Biochemist: This site on a Pseudomonas antibiotic biosynthesis monooxygenase mixes greasy leucines, charged side chains and a strand's backbone. How does one nanobody satisfy all three?

Target: MTIEQHLSCRARPGHEVATGTLLRRLAQVTRRAPGCLGCHLQAPSEATGAWRLTGLWISPEALWAASERPSPWLDELLREHCMTLRASTATLSRDARPAA

Starting nanobody: DVQLVESGGGLVQPGGSLRLSCAASGRADRIGATGWFRQAPGKAREFVVAIFRSRDGEDAVSLEGRFTISRDNAKNTVYLQINSLRPEDTAVYYCASSTDSAFLFGFGERKYQYWGQGTLVTVSS

Here is the predicted structure of the unmutated complex.
């Protein structure tokens, strides 16, 4: 069962470029993780004010295994550059491939 | 040395809303991440959403689909607002906290050291 991960990050004022740099590196590492089907990084819009990273994973177990790895970019992001960081998931319950 | 207490569960109609609270006490100053998990009857416990403490501990509100998570640092309380409730949202909801804010994405249950006892949310017509 595929699962989407979502990461939402609001940068501190003046830290937008640094935040983007770290999140692009995080996205690159995430794309290479076992079981990752894709990872997209979306820059803040006027409406959101937040960076959005969306990963697609072959299974919840694959996402969980990746989440156990250390992430020095995430630690730097939290410590130095972001006001908020949030994580969530959404199950893709209507896959295009039912048993037919 | 951190205690978590969930509250706010109950019986609600489909389409309704509910706000859950996770009050932290003890060494709550050491919390780097707070997550919400849920376990439906007969199912494995699943991750819902997490919020990570920033350096300055700001209050924050985020919308993640039907779930909004926020933190009140003065009260050491994290809130989960659940909107547009559906019968499949019926579950025991647990809050969990970790003193490690550096783990990737916050999804791994094993990274959370402290757990509440859970609060039951029942969505039925």
């Amino acid at each position: 069962m595929t699962i989407e991960q979502h990461l939402s990050c609001r940068a501190r004022p003046g830290h937008e470029v640094a935040t983007g740099t770290l999140l692009r590196r995080l996205a690159q590492v995430t794309r290479r993780a076992p079981g990752c089907l894709g990872c997209h990084l979306q820059a803040p819009s006027e409406a959101t004010g937040a960076w959005r990273l969306t990963g697609l994973w072959i299974s919840p177990e694959a996402l969980w295994a990746a989440s156990e790895r250390p992430s020095p970019w995430l630690d730097e992001l939290l410590r130095e550059h972001c006001m908020t960081l949030r994580a969530s998931t959404a199950t893709l319950s209507r896959d295009a491939r039912p048993a037919a | 040395d951190v205690q978590l207490v969930e509250s706010g569960g109950g019986l609600v109609q489909p389409g309704g809303s509910l706000r859950l609270s996770c009050a932290a006490s003890g060494r709550a100053d050491r919390i780097g991440a707070t997550g919400w998990f849920r376990q439906a009857p007969g199912k494995a416990r699943e991750f819902v959403v997490a919020i990570f403490r920033s350096r300055d501990g700001e209050d924050a509100v985020s919308l993640e689909g039907r779930f909004t998570i926020s933190r009140d640092n003065a009260k050491n309380t994290v809130y989960l607002q659940i909107n547009s409730l559906r019968p499949e949202d019926t579950a025991v909801y647990y809050c969990a906290s970790s003193t490690d804010s550096a783990f990737l994405f916050g999804f791994g249950e094993r990274k959370y050291q402290y757990w509440g006892q859970g609060t039951l949310v029942t969505v039925s017509s």

Structural biologist: Initially, its CDR2 loop pairs with the target strand around Leu85 and Ala87, while CDR3 lies against the helices. All structures and binding outcomes here are computed predictions, not measurements. Numbering is sequential along each chain, and the reference is the best design so far.

Biochemist: My edits all concern the binder, and their contacts are target residues. Take glutamate 58 to tyrosine, where the original grazes Met83, and arginine 110 to lysine, where it packs against Trp64 and salt-bridges Glu68. Do they reduce affinity?

Structural biologist: Yes, predicted affinity falls. No reliable pose emerges, so neither edit can be singled out.

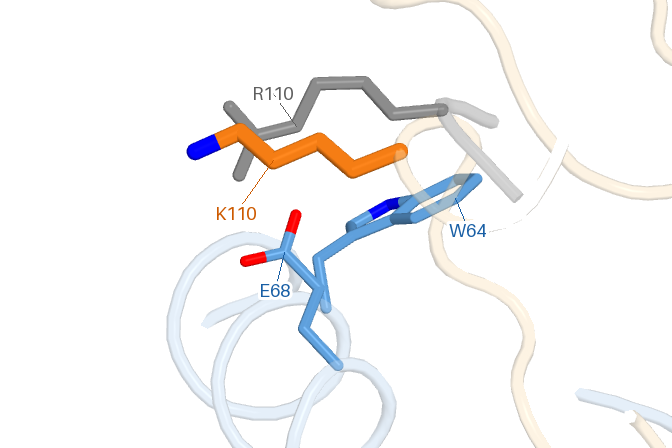
Arginine 110 to lysine near target Trp64 and Glu68, with old side chains gray, new ones orange and target residues blue. Throughout, dashed lines are the polar contacts of just the one model drawn; the description keeps to bonds found in a majority of the models.

Biochemist: Try arginine 53 to serine and phenylalanine 103 to tryptophan. The arginine brushes Leu78, the phenylalanine Ser67 and Leu74. How does this mutant compare?

Structural biologist: It is predicted ahead and becomes the reference. Binder Ser53 pairs its backbone with Leu85, and Trp103 rests on Ser67. Either could help.

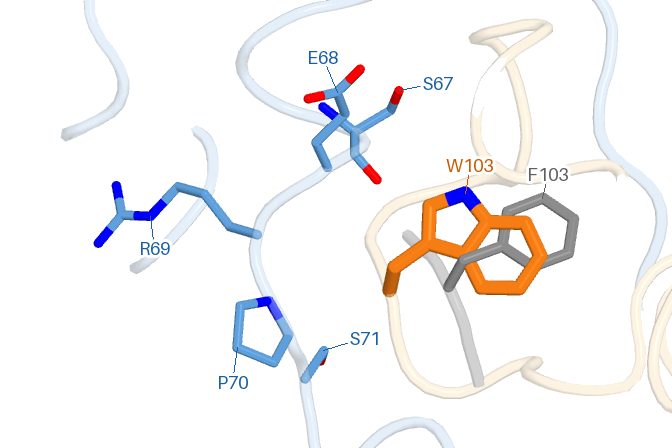
Phenylalanine 103 to tryptophan near target Ser67 and Pro70.

Biochemist: Now serine 101 to leucine, phenylalanine 107 to tyrosine and glycine 108 to asparagine. The serine skims Leu74, Asp75 and Leu78, the ring contacts Leu63 and Thr89, and the glycine backbone hydrogen-bonds Ser67. A poorer binder?

Structural biologist: No, a better one in the model, so all three stay. Binder Leu101 packs against Leu78 and Arg79. Tyr107 adds contacts with Gln5, Ala87 and Ser88 and hydrogen-bonds the target's His6 backbone, while Asn108 hydrogen-bonds Glu68. Added packing and polar bonds probably share the credit.

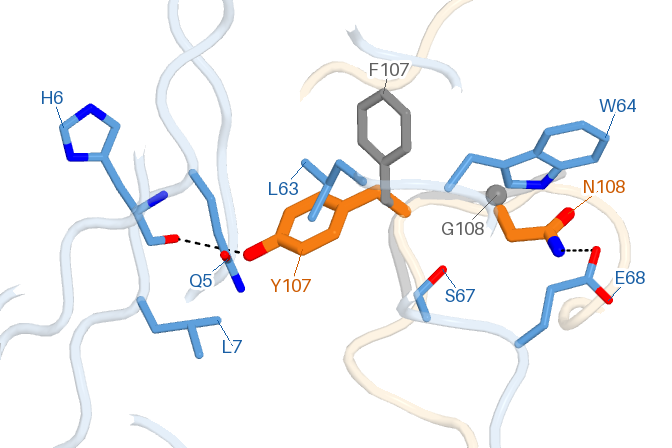
Phenylalanine 107 to tyrosine and glycine 108 to asparagine near target His6, Leu63 and Glu68.

Biochemist: Consider phenylalanine 52 to valine, alanine 102 to arginine, phenylalanine 105 to asparagine and lysine 111 to phenylalanine. Binder Phe52 contacts Leu78 and Cys82 and pairs with Leu85; Ala102 pairs with Ser71; Phe105 grazes Leu7, Ser67 and Leu74; Lys111 meets Glu68. Stronger engagement?

Structural biologist: No, far weaker by prediction, and the pose shifts. The valine preserves strand pairing and the arginine reaches Asp75, but the asparagine makes only glancing contact and position 111 loses Glu68. The cause is unresolved.

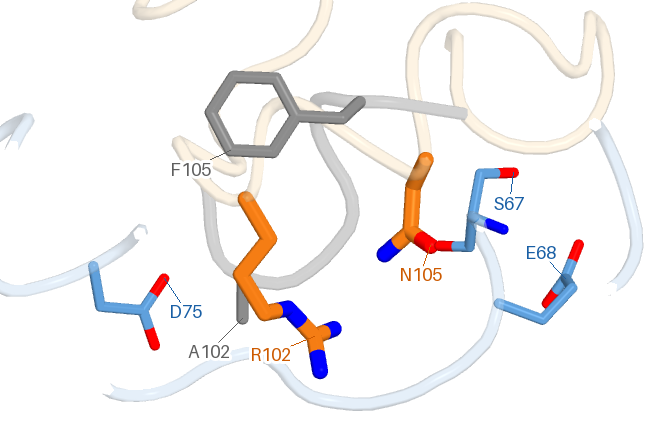
Phenylalanine 105 to asparagine and alanine 102 to arginine near target Ser67 and Asp75, with the old binder overlaid on the new pose.

Biochemist: What about serine 54 to arginine and leucine 104 to valine? The serine pairs with Met83's backbone; the leucine has no steady partner. Does this outperform the reference?

Structural biologist: It does in the prediction, and replaces it. Binder Arg54 keeps the pairing, packs along Arg12, Cys82 and Met83, and hydrogen-bonds Arg79's backbone. Val104 contacts Leu74 and bonds through its backbone to Ser67. These gains apparently outweigh repulsion from Arg12.

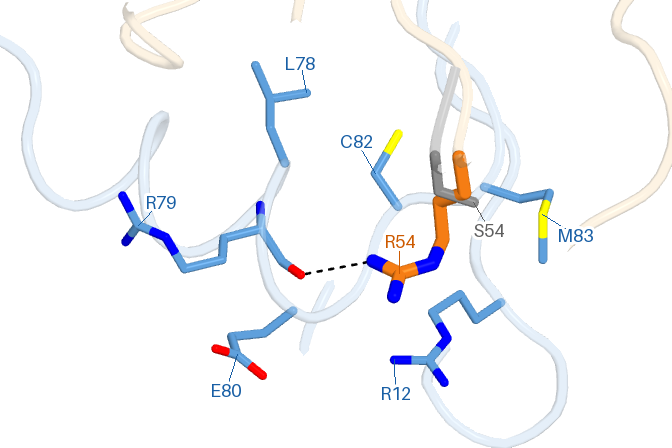
Serine 54 to arginine near target Arg12, Arg79 and Met83.

Biochemist: Take glutamate 58 to aspartate and phenylalanine 105 to asparagine, neither position now in steady contact. Does affinity drop?

Structural biologist: Yes, computed affinity drops. The aspartate brushes Met83 and the asparagine hydrogen-bonds Ser67's backbone, but binder Ile51 and Phe52 lose packing on Thr84 and Cys82. The cost may be indirect.

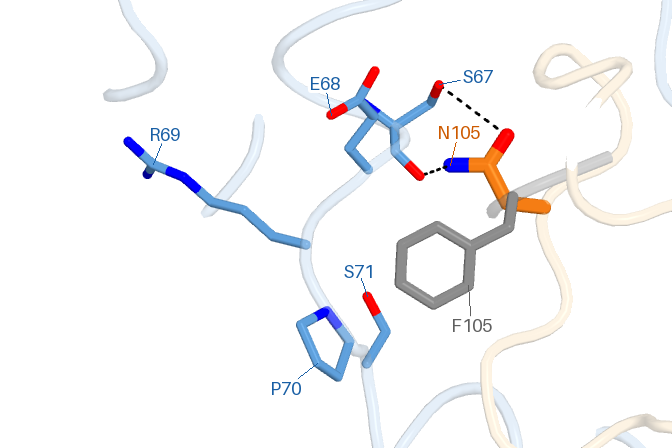
Phenylalanine 105 to asparagine near target Ser67 and Glu68.

Biochemist: Next, alanine 50 to serine, leucine 101 to isoleucine, phenylalanine 105 to histidine and lysine 111 to leucine. The alanine pairs with Ala87, the leucine covers Asp75, Leu78 and Arg79, the phenylalanine lacks steady contact, and the lysine skims Glu68. How does it stack up?

Structural biologist: Far behind in the model. Strand pairing survives, but the isoleucine retains only Leu78, and positions 105 and 111 merely graze the helix. Isoleucine's branching near the backbone may cost reach, though four edits blur the cause.

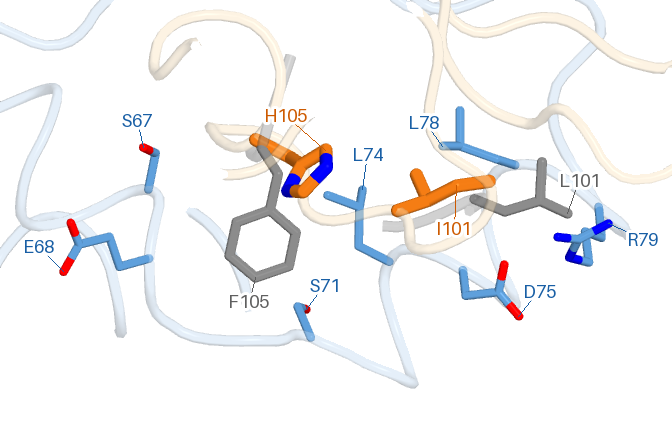
Leucine 101 to isoleucine and phenylalanine 105 to histidine near target Ser67, Leu78 and Arg79.

Biochemist: And alanine 102 to aspartate with phenylalanine 105 to asparagine? The alanine brushes Leu74 and Asp75; the ring still has no steady partner. Is this poorer?

Structural biologist: Much poorer, as modelled. Both gain hydrogen bonds, the aspartate's backbone to Asp75 and the asparagine to the Ser67 and Glu68 backbone. But two carboxylates now sit together and probably repel.

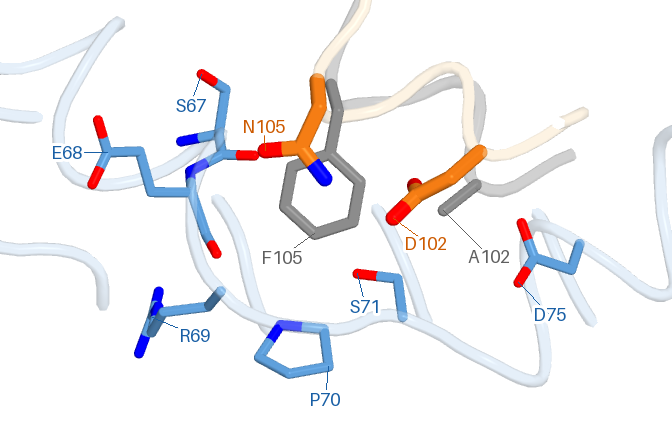
Phenylalanine 105 to asparagine and alanine 102 to aspartate near target Ser67, Glu68 and Asp75.

Biochemist: Try phenylalanine 52 to valine, arginine 55 to glycine, glutamate 58 to aspartate and tryptophan 103 to asparagine. The phenylalanine contacts Leu78, Cys82 and Leu85, the tryptophan Leu74, and the others nothing consistently. Will it engage more strongly?

Structural biologist: Yes, by prediction, making it the reference. Binder Val52 keeps Leu78 and its pairing with Leu85, Asp58 brushes Thr84, and Gly55 and Asn103 lack steady contacts. The pose shifts, and binder Phe105 now lies against Leu7, Leu74, Leu78 and Leu85. Smaller neighbours may let it settle there.

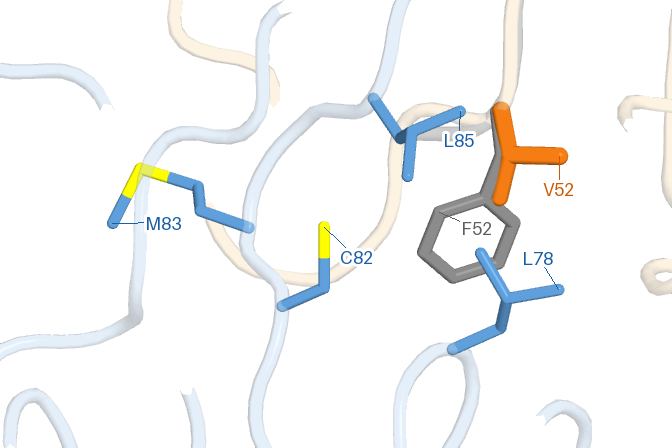
Phenylalanine 52 to valine near target Leu78 and Leu85.

Biochemist: On this reference, take alanine 102 to aspartate and phenylalanine 105 to asparagine again. The alanine grazes Leu78, and the ring has those leucines. Does the mutant outperform?

Structural biologist: No, it is predicted to underperform badly. The pose moves, the asparagine trades the leucines for Leu63 and Ser67, and the aspartate approaches Asp75. Lost hydrophobic packing and repulsion plausibly combine.

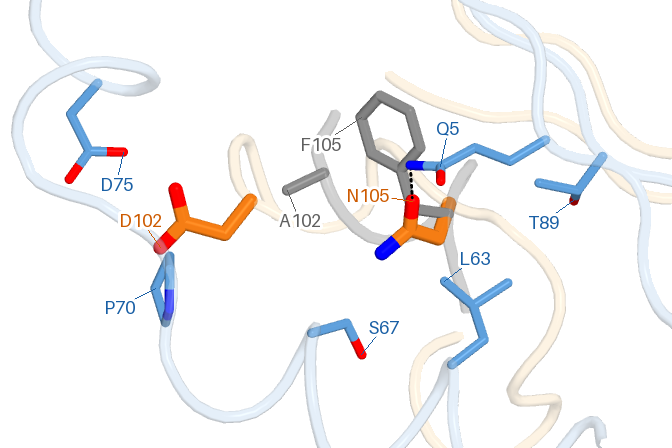
Phenylalanine 105 to asparagine and alanine 102 to aspartate near target Leu63, Ser67 and Asp75, with the old binder overlaid on the new pose.

Biochemist: Do glycine 106 to phenylalanine and glutamine 113 to aspartate reduce affinity? The glycine skims Trp64 and Ser67; the glutamine has no steady contact.

Structural biologist: Yes, predicted affinity declines. The aspartate finds no partner. The ring contacts Ser67 and Glu68, while binder Tyr107 loses its backbone bond to Trp64 and Lys111 its salt bridge to Glu68. Perhaps the bulk rearranges the loop.

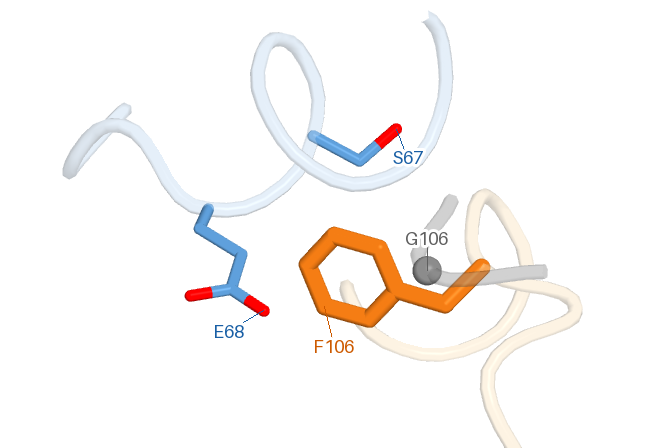
Glycine 106 to phenylalanine near target Ser67 and Glu68.

Biochemist: How does serine 98 to glycine with phenylalanine 105 to asparagine compare? The serine lacks steady contact, and the ring sits among the leucines.

Structural biologist: Far behind, computationally. Position 98 stays unengaged, the asparagine packs only against Ser67, and binder Leu101 loses Leu78 and Arg79. A small amide probably cannot replace the ring, though glycine might also loosen the loop.

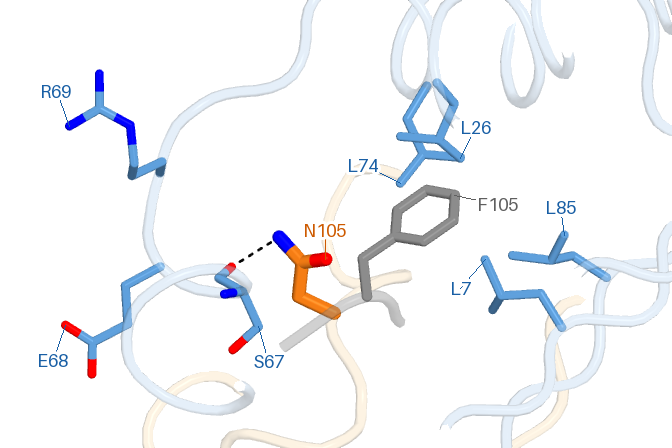
Phenylalanine 105 to asparagine near target Leu7, Ser67, Leu74 and Leu85.

Biochemist: Consider valine 52 to histidine, serine 53 to threonine, leucine 101 to proline and glycine 106 to phenylalanine. The valine contacts Leu78 and Leu85, the serine brushes Met83 and Thr84, the leucine covers Leu78 and Arg79, and the glycine skims Trp64 and Ser67. A poorer binder?

Structural biologist: Yes, far poorer by prediction. The histidine keeps valine's contacts, the threonine gains Thr84, and the new ring reaches Leu85 and Ala87. However, the proline hardly reaches its partners, and binder Phe105 loses Leu7. CDR3 may be distorted.

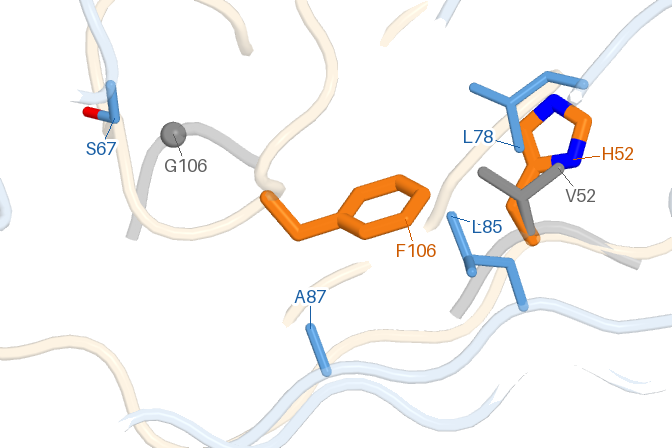
Valine 52 to histidine and glycine 106 to phenylalanine near target Leu78, Leu85 and Ala87.

Biochemist: Will aspartate 58 to leucine and arginine 110 to glycine strengthen engagement? The aspartate grazes Thr84; the arginine has no steady partner.

Structural biologist: No, modelled binding weakens. The leucine only brushes the target's Arg10 and the glycine has no partner, so contacts don't explain it.

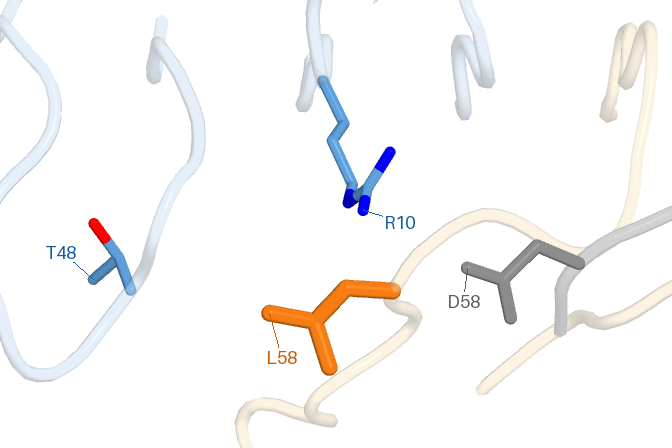
Aspartate 58 to leucine near target Arg10 and Thr48, with the old binder overlaid on the new pose.

Biochemist: Take alanine 50 to phenylalanine and glycine 106 to threonine. The alanine pairs with Ala87; the glycine lies lightly against Trp64 and Ser67. Does this outperform?

Structural biologist: No, its predicted binding is much worse. The ring adds packing on Leu85 and Ala87, and the threonine grazes Ser67 and Glu68. But binder Val104 loses Leu85 and Tyr107 loses Gln5, suggesting crowding.

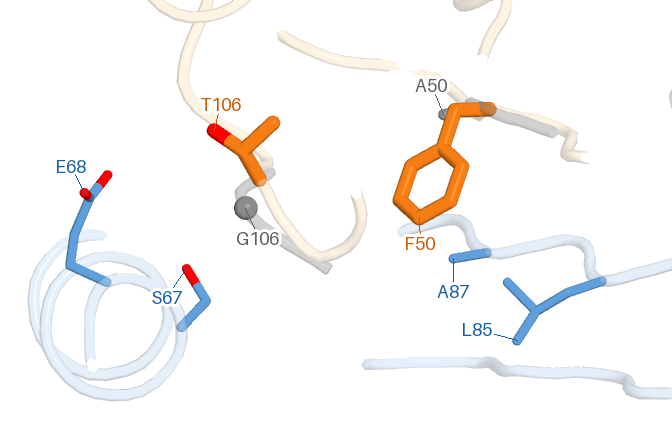
Alanine 50 to phenylalanine and glycine 106 to threonine near target Ser67, Leu85 and Ala87.

Biochemist: Does valine 52 to glutamine with glycine 106 to threonine reduce affinity? The valine contacts Leu78 and pairs with Leu85; the glycine skims Trp64 and Ser67.

Structural biologist: Yes, sharply, in the prediction. The glutamine keeps the pairing but loses Leu78. The threonine's backbone bonds to Ser67, while binder Tyr107 leaves Gln5 and Ala87 to pack on Trp64 and Ser67. The loop may need glycine's flexibility.

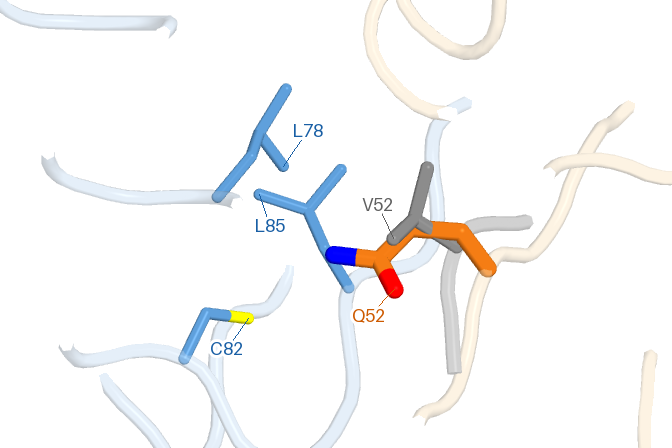
Valine 52 to glutamine near target Leu78 and Leu85.

Biochemist: Which design is best overall?

Structural biologist: The ninth mutant, predicted to bind far better than the start, with a confidently modelled interface. It carries Val52, Ser53, Arg54, Gly55, Asp58, Leu101, Asn103, Val104, Tyr107 and Asn108.

Final nanobody: DVQLVESGGGLVQPGGSLRLSCAASGRADRIGATGWFRQAPGKAREFVVAIVSRGDGDDAVSLEGRFTISRDNAKNTVYLQINSLRPEDTAVYYCASSTDLANVFGYNERKYQYWGQGTLVTVSS

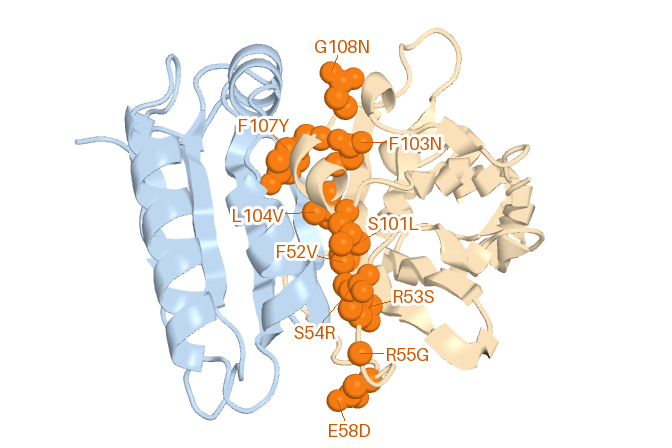
The final complex, with the target pale blue, the binder pale orange and side chains differing from the start as orange spheres.

Biochemist: So what does this target want?

Structural biologist: The predictions favor backbone pairing from binder positions 50, 52 and 54 to target Ala87, Leu85 and Met83. They favor hydrophobic binder residues, Val52, Leu101, Val104 and Phe105, over the leucine patch around Leu78, and Tyr107 between target Gln5, Leu63 and Thr89. Salt bridges join binder Asp59, Glu64 and Lys111 to target Arg86, Arg52 and Glu68, respectively.

They disfavor polar replacements at binder position 105, aspartate at 102 near target Asp75, anything larger than glycine at 106, and replacing Ala50 or Leu101. Since every edit comes with others, these preferences remain inferences.